The target is the AbiEi antitoxin C-terminal domain-containing protein from Bifidobacterium.

Target sequence: MILHRLAFVGAVRKLDNASAYRTEDANTLYGRGAIIHSVAPYGTVCCAVTAAWVWLGGEFPKTIDIVSTSHFRTLTYGRKIRVFNRNAPQGHLTSIGDLHITTPQRTACDIALLSEEEAGEIYANETVCALMETYGFRPTDCLDILAANRFWQNSPRAKQFFRIIEHCF

Starting nanobody binder, numbered sequentially along the chain: EVQLVESGGGVVQPGGSLRLSCVASRITFPIIYMAWYRQTPGNQRDWLATISEEGSATYADSVKGRFTVSRDNAKNTVYLQMNSLRPEDTALYYCRDPPEGYWGQGTLVTVSS

Predicted structure:
Amino acid sequence: MILHRLAFVGAVRKLDNASAYRTEDANTLYGRGAIIHSVAPYGTVCCAVTAAWVWLGGEFPKTIDIVSTSHFRTLTYGRKIRVFNRNAPQGHLTSIGDLHITTPQRTACDIALLSEEEAGEIYANETVCALMETYGFRPTDCLDILAANRFWQNSPRAKQFFRIIEHCF
Amino acid sequence: EVQLVESGGGVVQPGGSLRLSCVASRITFPIIYMAWYRQTPGNQRDWLATISEEGSATYADSVKGRFTVSRDNAKNTVYLQMNSLRPEDTALYYCRDPPEGYWGQGTLVTVSS
Repeated sequence: MILHRLAFVGAVRKLDNASAYRTEDANTLYGRGAIIHSVAPYGTVCCAVTAAWVWLGGEFPKTIDIVSTSHFRTLTYGRKIRVFNRNAPQGHLTSIGDLHITTPQRTACDIALLSEEEAGEIYANETVCALMETYGFRPTDCLDILAANRFWQNSPRAKQFFRIIEHCF
Repeated sequence: EVQLVESGGGVVQPGGSLRLSCVASRITFPIIYMAWYRQTPGNQRDWLATISEEGSATYADSVKGRFTVSRDNAKNTVYLQMNSLRPEDTALYYCRDPPEGYWGQGTLVTVSS
């Protein structure tokens, strides 16, 4: 199959058995936004590890992370849908083309809030620092988000994370 | 690919003001974030401010209260209003369209008596 041969030579990366994205399309913000828009459930907001990939690039995420109050099931397209039920007011949201996505600051908060199991192979410190350096915000911007949402699971650990980052960077 | 051109730099006395402009062209999609940096010889570029498409801005502590970033999306232009300038603000000022590596050539600001 031509898709398999193209993936072998690095021209595309597979999304499932019948679809892929061009490797070069993942080199730009809007390209990555379009890729996630094509596989994310309609009407949802991209967040957490998936949003970090859209903002920063790098390795394609193992899950498609979304914010929703709905009861979503795992997709059968070869990628798992992971649903986060934390509120996302308009100040935490933006768009990249047709993709609805959390802002870099809220994305950084989501990364810091992940449990060890949820983070998987993602290094939270490295990812959060890259977001801050690339998009120009401070740990205090993230602490303000967390202060306004004290009841989110792992909020105290995430606050400590940003206080440590503030002193080291 | 996006092209960024900074302008508005010059020589000003301490306590003075300048307004820098950054015009983006050759854009295919709306620019979501625009950022200002500055650089002195032999040093890395220092981040100063970032502004979102909606106008939300963040600032480095060194310039908070003295510098204001704004944008005119219809003109694809970002501005940096610099007030209460000090000799240590002397630098080459750049704008940036993250996360890509697009930078302008910079505009020189000199603050001296």

All structures and outcomes here come from computation, not from experiment.

Does swapping the binder's Thr58 to Asn and Glu100 to Val cost affinity for the target?

Prediction: Yes, a great deal is lost relative to the starting design, which remains the reference, the best design so far. Thr58 in CDR2 and Glu100 in CDR3 hydrogen-bond to the target backbone at Gly136 and Leu29, respectively. A valine side chain cannot make such a bond, but the variant has no reliable bound model, and neither swap can be blamed alone.

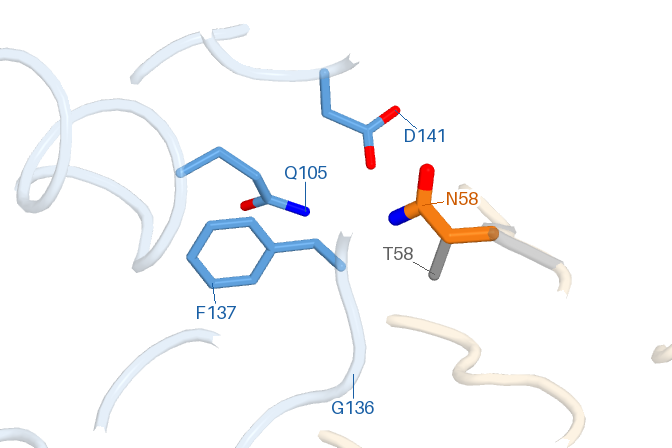
Thr58 to Asn, overlaid on the earlier pose near target Gly136 and Asp141, with the old side chain gray, the new one orange and target residues blue. Only one of the repeated predictions is pictured each time, with dashes for its possible hydrogen bonds; a bond that most other predictions lack is treated as absent in the text.

In which direction do Thr58 to Tyr and Pro98 to Ala shift the binder's affinity?

Prediction: Upward; affinity likely rises, and both swaps enter the reference. Tyr58 trades the bond to target Gly136 for one to Gln105 and lies against Gln105, Phe137 and Asp141. Ala98 only grazes target Thr134, whereas proline rests on Thr134 and Tyr135. The binder's Tyr37 and Thr50 also lose bonds to the target backbone at Glu133 and Tyr135. The tyrosine's reach may outweigh these losses, or removing proline may relax CDR3.

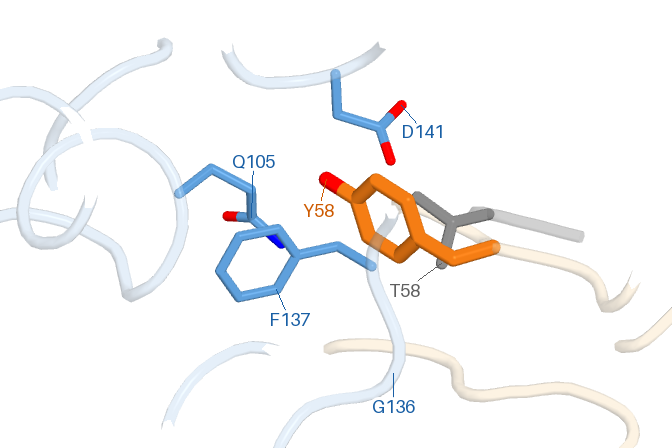
Thr58 to Tyr beside target Gln105, Gly136, Phe137 and Asp141.

What are the binder swaps Tyr58 to Asn and Pro99 to Ala likely to do to binding?

Prediction: Likely enhance it, and both are carried forward. Asn58 gives up the bond to target Gln105 but stays against Phe137 and hydrogen-bonds to Asp141, a natural partner for an amide. Ala99 keeps proline's contacts with target Leu29 and Tyr135, and the binder's Ala98 now settles onto Tyr135 too. Either swap could account for the gain.

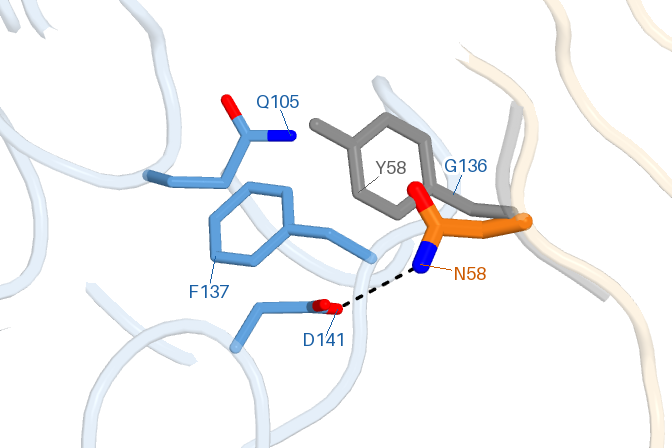
Tyr58 to Asn with target Gln105, Phe137 and Asp141.

Is changing the binder's Phe29 to Asp and Asn58 to Gln harmful or helpful?

Prediction: Very harmful, apparently, so the reference stands. Phe29 in CDR1 leans on target Tyr30, and Asn58 meets target Phe137 and Asp141. Aspartate puts a charge in place of an aromatic ring, while glutamine moves the amide farther out. Either might spoil the fit, though the variant cannot be placed on the target with any certainty.

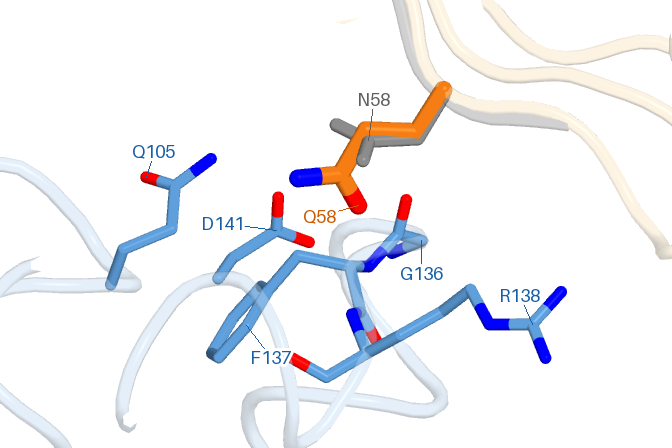
Asn58 to Gln, overlaid on the earlier pose near target Phe137, Arg138 and Asp141.

Where does a binder with Asn58 to Val and Glu100 to Tyr stand relative to the reference?

Prediction: Far behind, and it is set aside. Valine cannot reproduce the bond from Asn58 to target Asp141. Glu100 touches target Thr28 and bonds to the Leu29 backbone, where a bulky ring may fit poorly. No dependable complex emerges to show which change matters more.

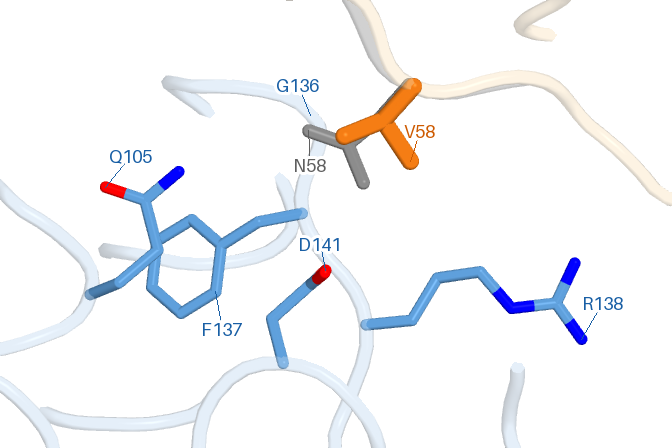
Asn58 to Val, superimposed on the earlier pose beside target Gln105, Phe137 and Asp141.

How do Phe29 to Glu and Asn58 to Thr affect this binder?

Prediction: It probably underperforms the reference, and neither swap is kept. Glu29 still lies against target Tyr30. Thr58 exchanges the contacts with target Phe137 and Asp141 for a bond to the Gly136 backbone, and the binder's Thr50 regains its bond to the backbone of target Tyr135. The cost may come from that exchange or from glutamate being a poorer partner for an aromatic ring.

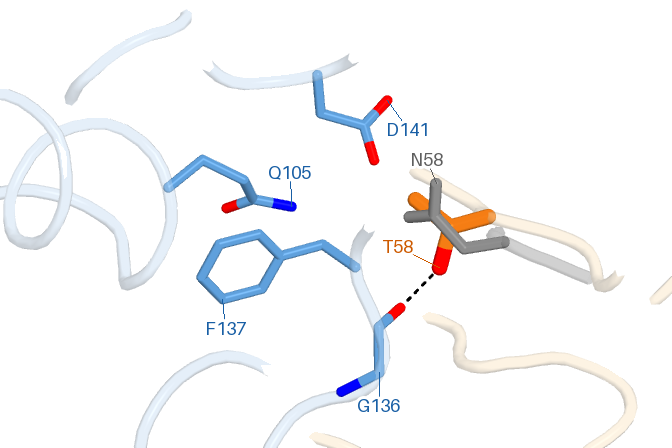
Asn58 to Thr near target Gly136, Phe137 and Asp141.

Does the binder lose affinity with Phe29 to Leu and Pro30 to Met?

Prediction: Yes, heavily, and the reference is unchanged. Both original residues engage target Tyr30, Phe29 through packing and Pro30 through a backbone hydrogen bond. The replacements are hydrophobic, yet no convincing bound arrangement is found. This stretch of CDR1 may depend on a flat ring, on proline's rigidity, or on both.

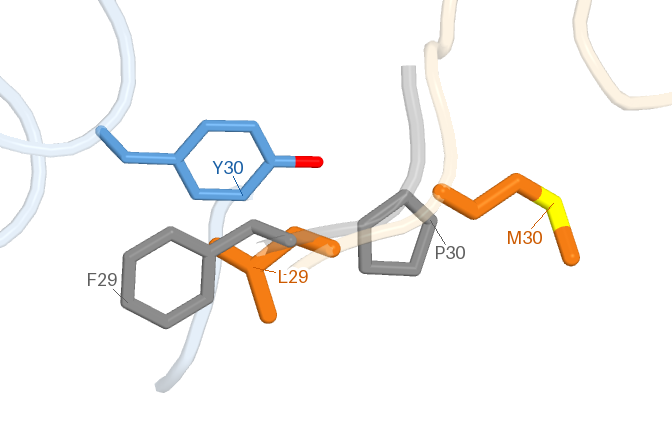
Phe29 to Leu and Pro30 to Met beside target Tyr30.

Which way does affinity move when the binder takes Pro30 to Ala and Tyr33 to His?

Prediction: Downward; it likely drops steeply, and both swaps are discarded. Tyr33 nestles among target Trp55, Pro104 and Tyr135, a hydrophobic patch that the smaller, more polar histidine may fill poorly. Alanine could also loosen the backbone that bonds to target Tyr30. The variant's position is unresolved, so both explanations are inferences.

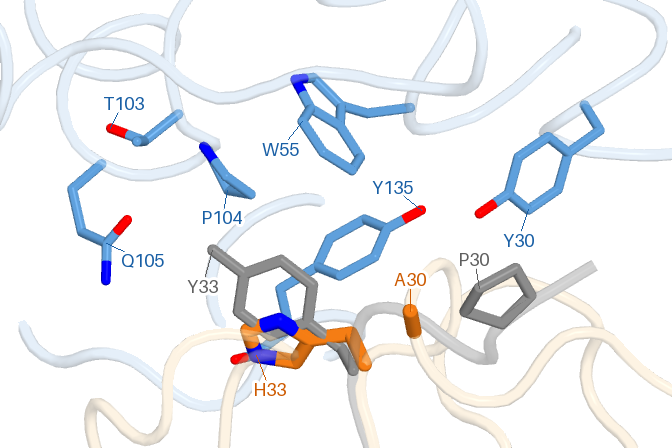
Tyr33 to His and Pro30 to Ala, overlaid on the earlier pose with target Tyr30, Trp55, Pro104 and Tyr135.

What is swapping the binder's Ile32 to Gly and Glu54 to Ser likely to do to binding?

Prediction: Likely diminish it sharply, so the reference holds. Ile32 presses against target Leu29 and Tyr30, and Glu54 in CDR2 hydrogen-bonds to target Thr94. Glycine removes the hydrophobic side chain altogether, and serine may be too short to reach Thr94. The new contacts cannot be modelled reliably.

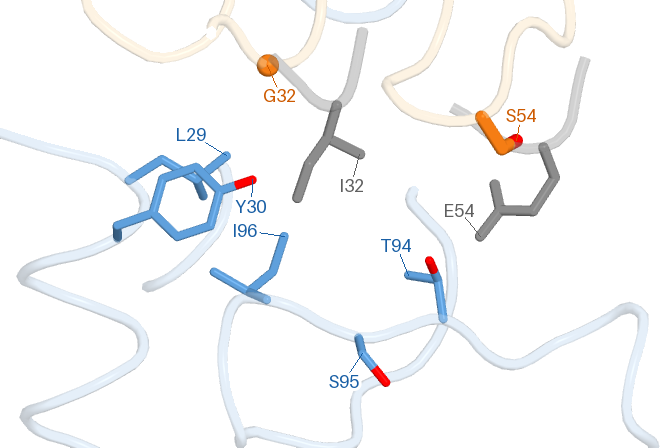
Ile32 to Gly and Glu54 to Ser near target Leu29, Tyr30 and Thr94.

Are Thr50 to Tyr and Ala99 to Ile harmful or helpful to the binder?

Prediction: Severely harmful, apparently, and neither is retained. Thr50 sits against target Tyr135 and Gly136, and Ala99 against target Leu29 and Tyr135. Both swaps add bulk around the same target tyrosine, so crowding is plausible, although there is no trustworthy model of the complex to confirm it.

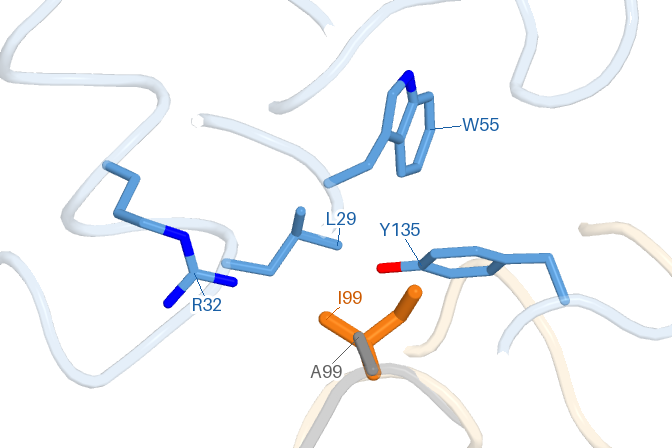
Ala99 to Ile, superimposed on the earlier pose among target Leu29, Arg32, Trp55 and Tyr135.

Where do Phe29 to Ile and Pro30 to Leu leave the binder relative to the reference?

Prediction: Far behind, so both are dropped. The packing and backbone bond at target Tyr30 give way to an uncertain placement of the whole binder. As in the round with leucine and methionine here, hydrophobic character alone seems unable to replace the phenylalanine and proline pair.

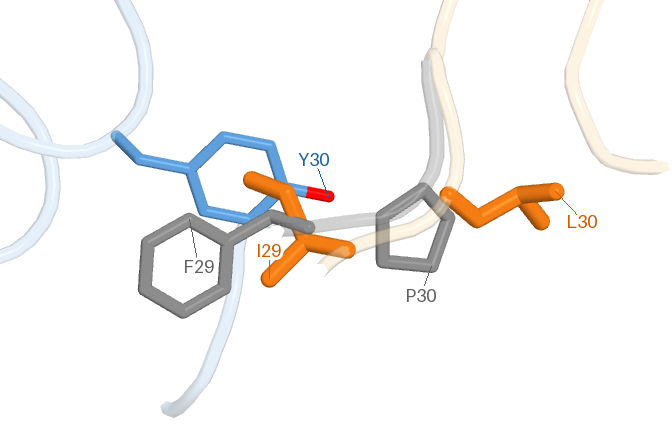
Phe29 to Ile and Pro30 to Leu, overlaid on the earlier pose at target Tyr30.

How does the binder fare with Phe29 to Trp and Ala99 to Ser?

Prediction: It probably falls far short of the reference, which stays. Tryptophan enlarges the ring that meets target Tyr30, and serine adds a hydroxyl where alanine's methyl touches target Leu29 and Tyr135. Burying a polar group there could be costly, but the variant finds no clear binding position and this round cannot separate the swaps.

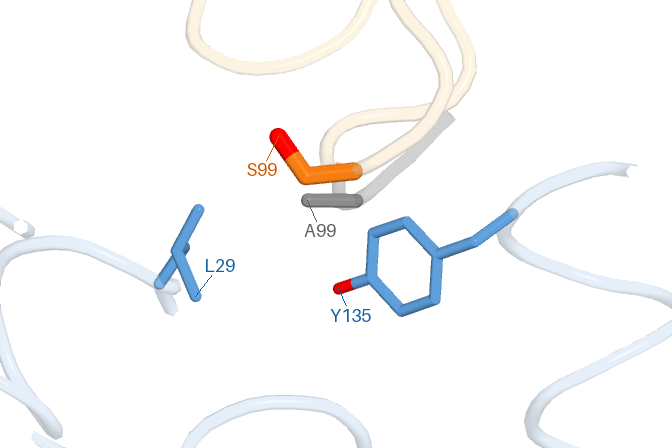
Ala99 to Ser beside target Leu29 and Tyr135.

Does a binder carrying Tyr59 to Glu and Glu100 to Asp lose affinity?

Prediction: No, it is expected to gain affinity, and it becomes the reference. Tyr59 only brushes target Arg138, whereas Glu59 makes a backbone hydrogen bond with it and brings a complementary charge. The shorter Asp100 preserves the contact with target Thr28 and the bond to the Leu29 backbone. The binder's Asn58 loses its bond to target Asp141, which therefore appears dispensable. The Arg138 interaction may explain the gain, but neither swap is tested alone.

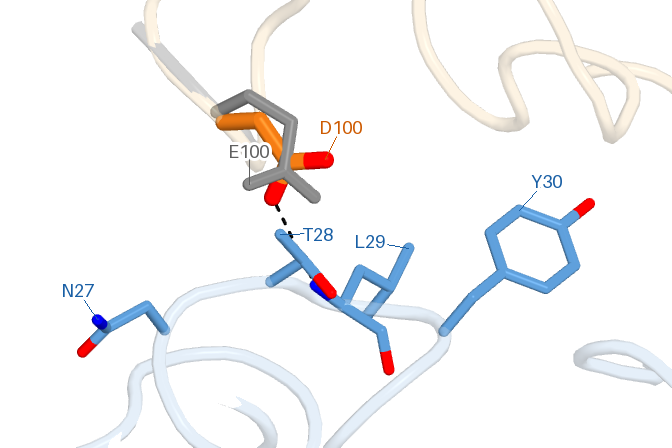
Glu100 to Asp with target Asn27, Thr28, Leu29 and Tyr30.

In which direction do Phe29 to Ile and Asp100 to Asn shift the binder's affinity?

Prediction: Downward; it likely drops a long way, and the reference is retained. Isoleucine removes the ring facing target Tyr30. Asparagine keeps aspartate's shape beside target Thr28 and Leu29 but lacks its charge, which may weaken the bond to the backbone there. Without a credible bound model, either cause remains possible.

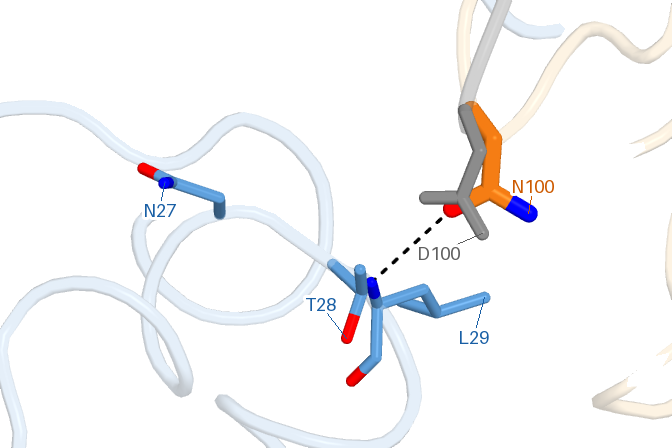
Asp100 to Asn near target Asn27, Thr28 and Leu29.

What are the binder swaps Phe29 to Trp and Asn58 to Phe likely to do to binding?

Prediction: Likely little or nothing, so neither is adopted. Trp29 rests on target Tyr30 as phenylalanine does, and Phe58 lies against target Gly136, Phe137 and Asp141, which Asn58 now only skims. The binder's Ile32 exchanges target Trp55 for Ile96, and its Trp47 gains contact with target Arg138. Tryptophan thus seems tolerable at position 29, casting suspicion on Ser99 in the earlier pairing, although the surrounding sequence differs.

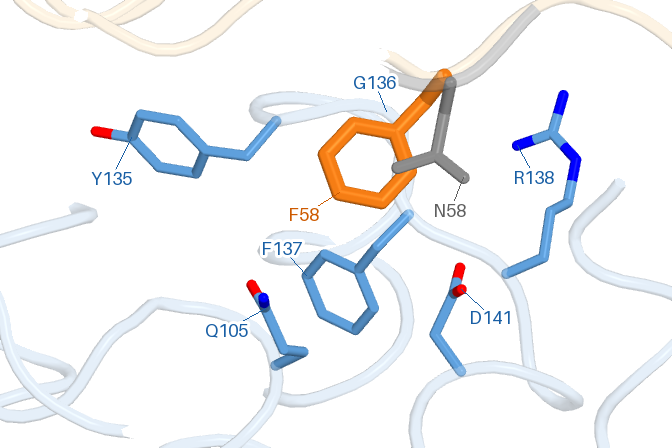
Asn58 to Phe beside target Gly136, Phe137, Arg138 and Asp141.

Is changing the binder's Tyr33 to Glu and Ala99 to Val harmful or helpful?

Prediction: Highly harmful, apparently, and the reference is kept. Glutamate brings a charge to the patch of target Trp55, Pro104 and Tyr135 that Tyr33 covers, while branched valine may crowd alanine's place against target Leu29 and Tyr135. How the variant would sit is unclear, so these reasons are tentative.

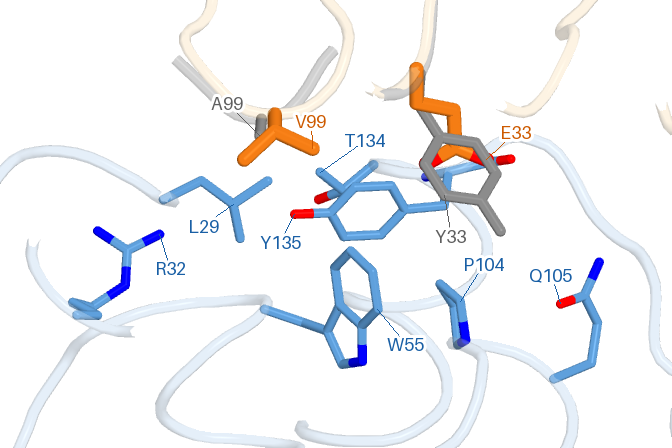
Tyr33 to Glu and Ala99 to Val, overlaid on the earlier pose with target Leu29, Trp55, Pro104 and Tyr135.

Which design comes out best overall?

Prediction: The binder carrying Thr58 to Asn, Tyr59 to Glu, Pro98 to Ala, Pro99 to Ala and Glu100 to Asp. It ranks far above the start, and its interface is modelled with confidence.

Final sequence: EVQLVESGGGVVQPGGSLRLSCVASRITFPIIYMAWYRQTPGNQRDWLATISEEGSANEADSVKGRFTVSRDNAKNTVYLQMNSLRPEDTALYYCRDAADGYWGQGTLVTVSS

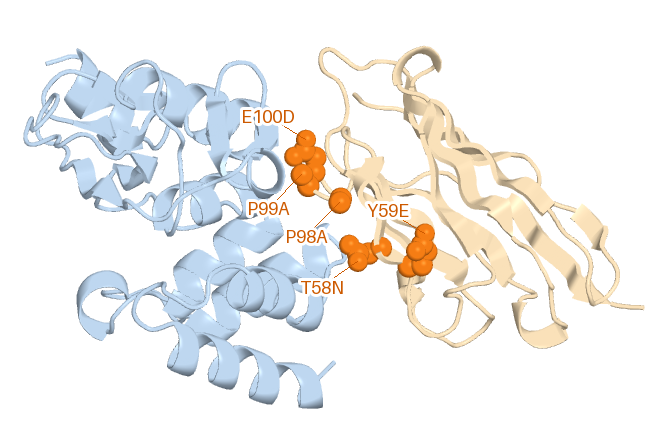
The whole final complex, with the target pale blue, the binder pale orange and side chains that differ from the start as orange spheres.

What does this target want from a binder?

The predictions favor a CDR1 that covers the target's hydrophobic surface: an aromatic ring at binder position 29 and Pro30 at target Tyr30, Ile32 against target Leu29, Tyr30 and Trp55, and Tyr33 against target Trp55, Pro104 and Tyr135. In CDR3 they favor small alanines at 98 and 99 beside target Tyr135, followed by an acidic residue at 100 that bonds to the backbone of target Leu29.

Elsewhere, the favored binder sets Trp47 and Thr50 against target Gly136 and Tyr135, and bonds Glu54 to target Thr94 and Glu59, through backbone, to target Arg138. Binder position 58 is more permissive, accepting asparagine or an aromatic ring. The binder's Lys64 lies near the like charge of target Arg138, a possible liability that remains untested.

The predictions argue against acidic or aliphatic residues at binder position 29, replacing Pro30 or Tyr33, trimming 32 and 54, adding bulk at 50, branched or polar side chains at 99, and losing the charge at 100. Every swap comes paired with another, so these preferences are firmer for the combinations than for any single residue.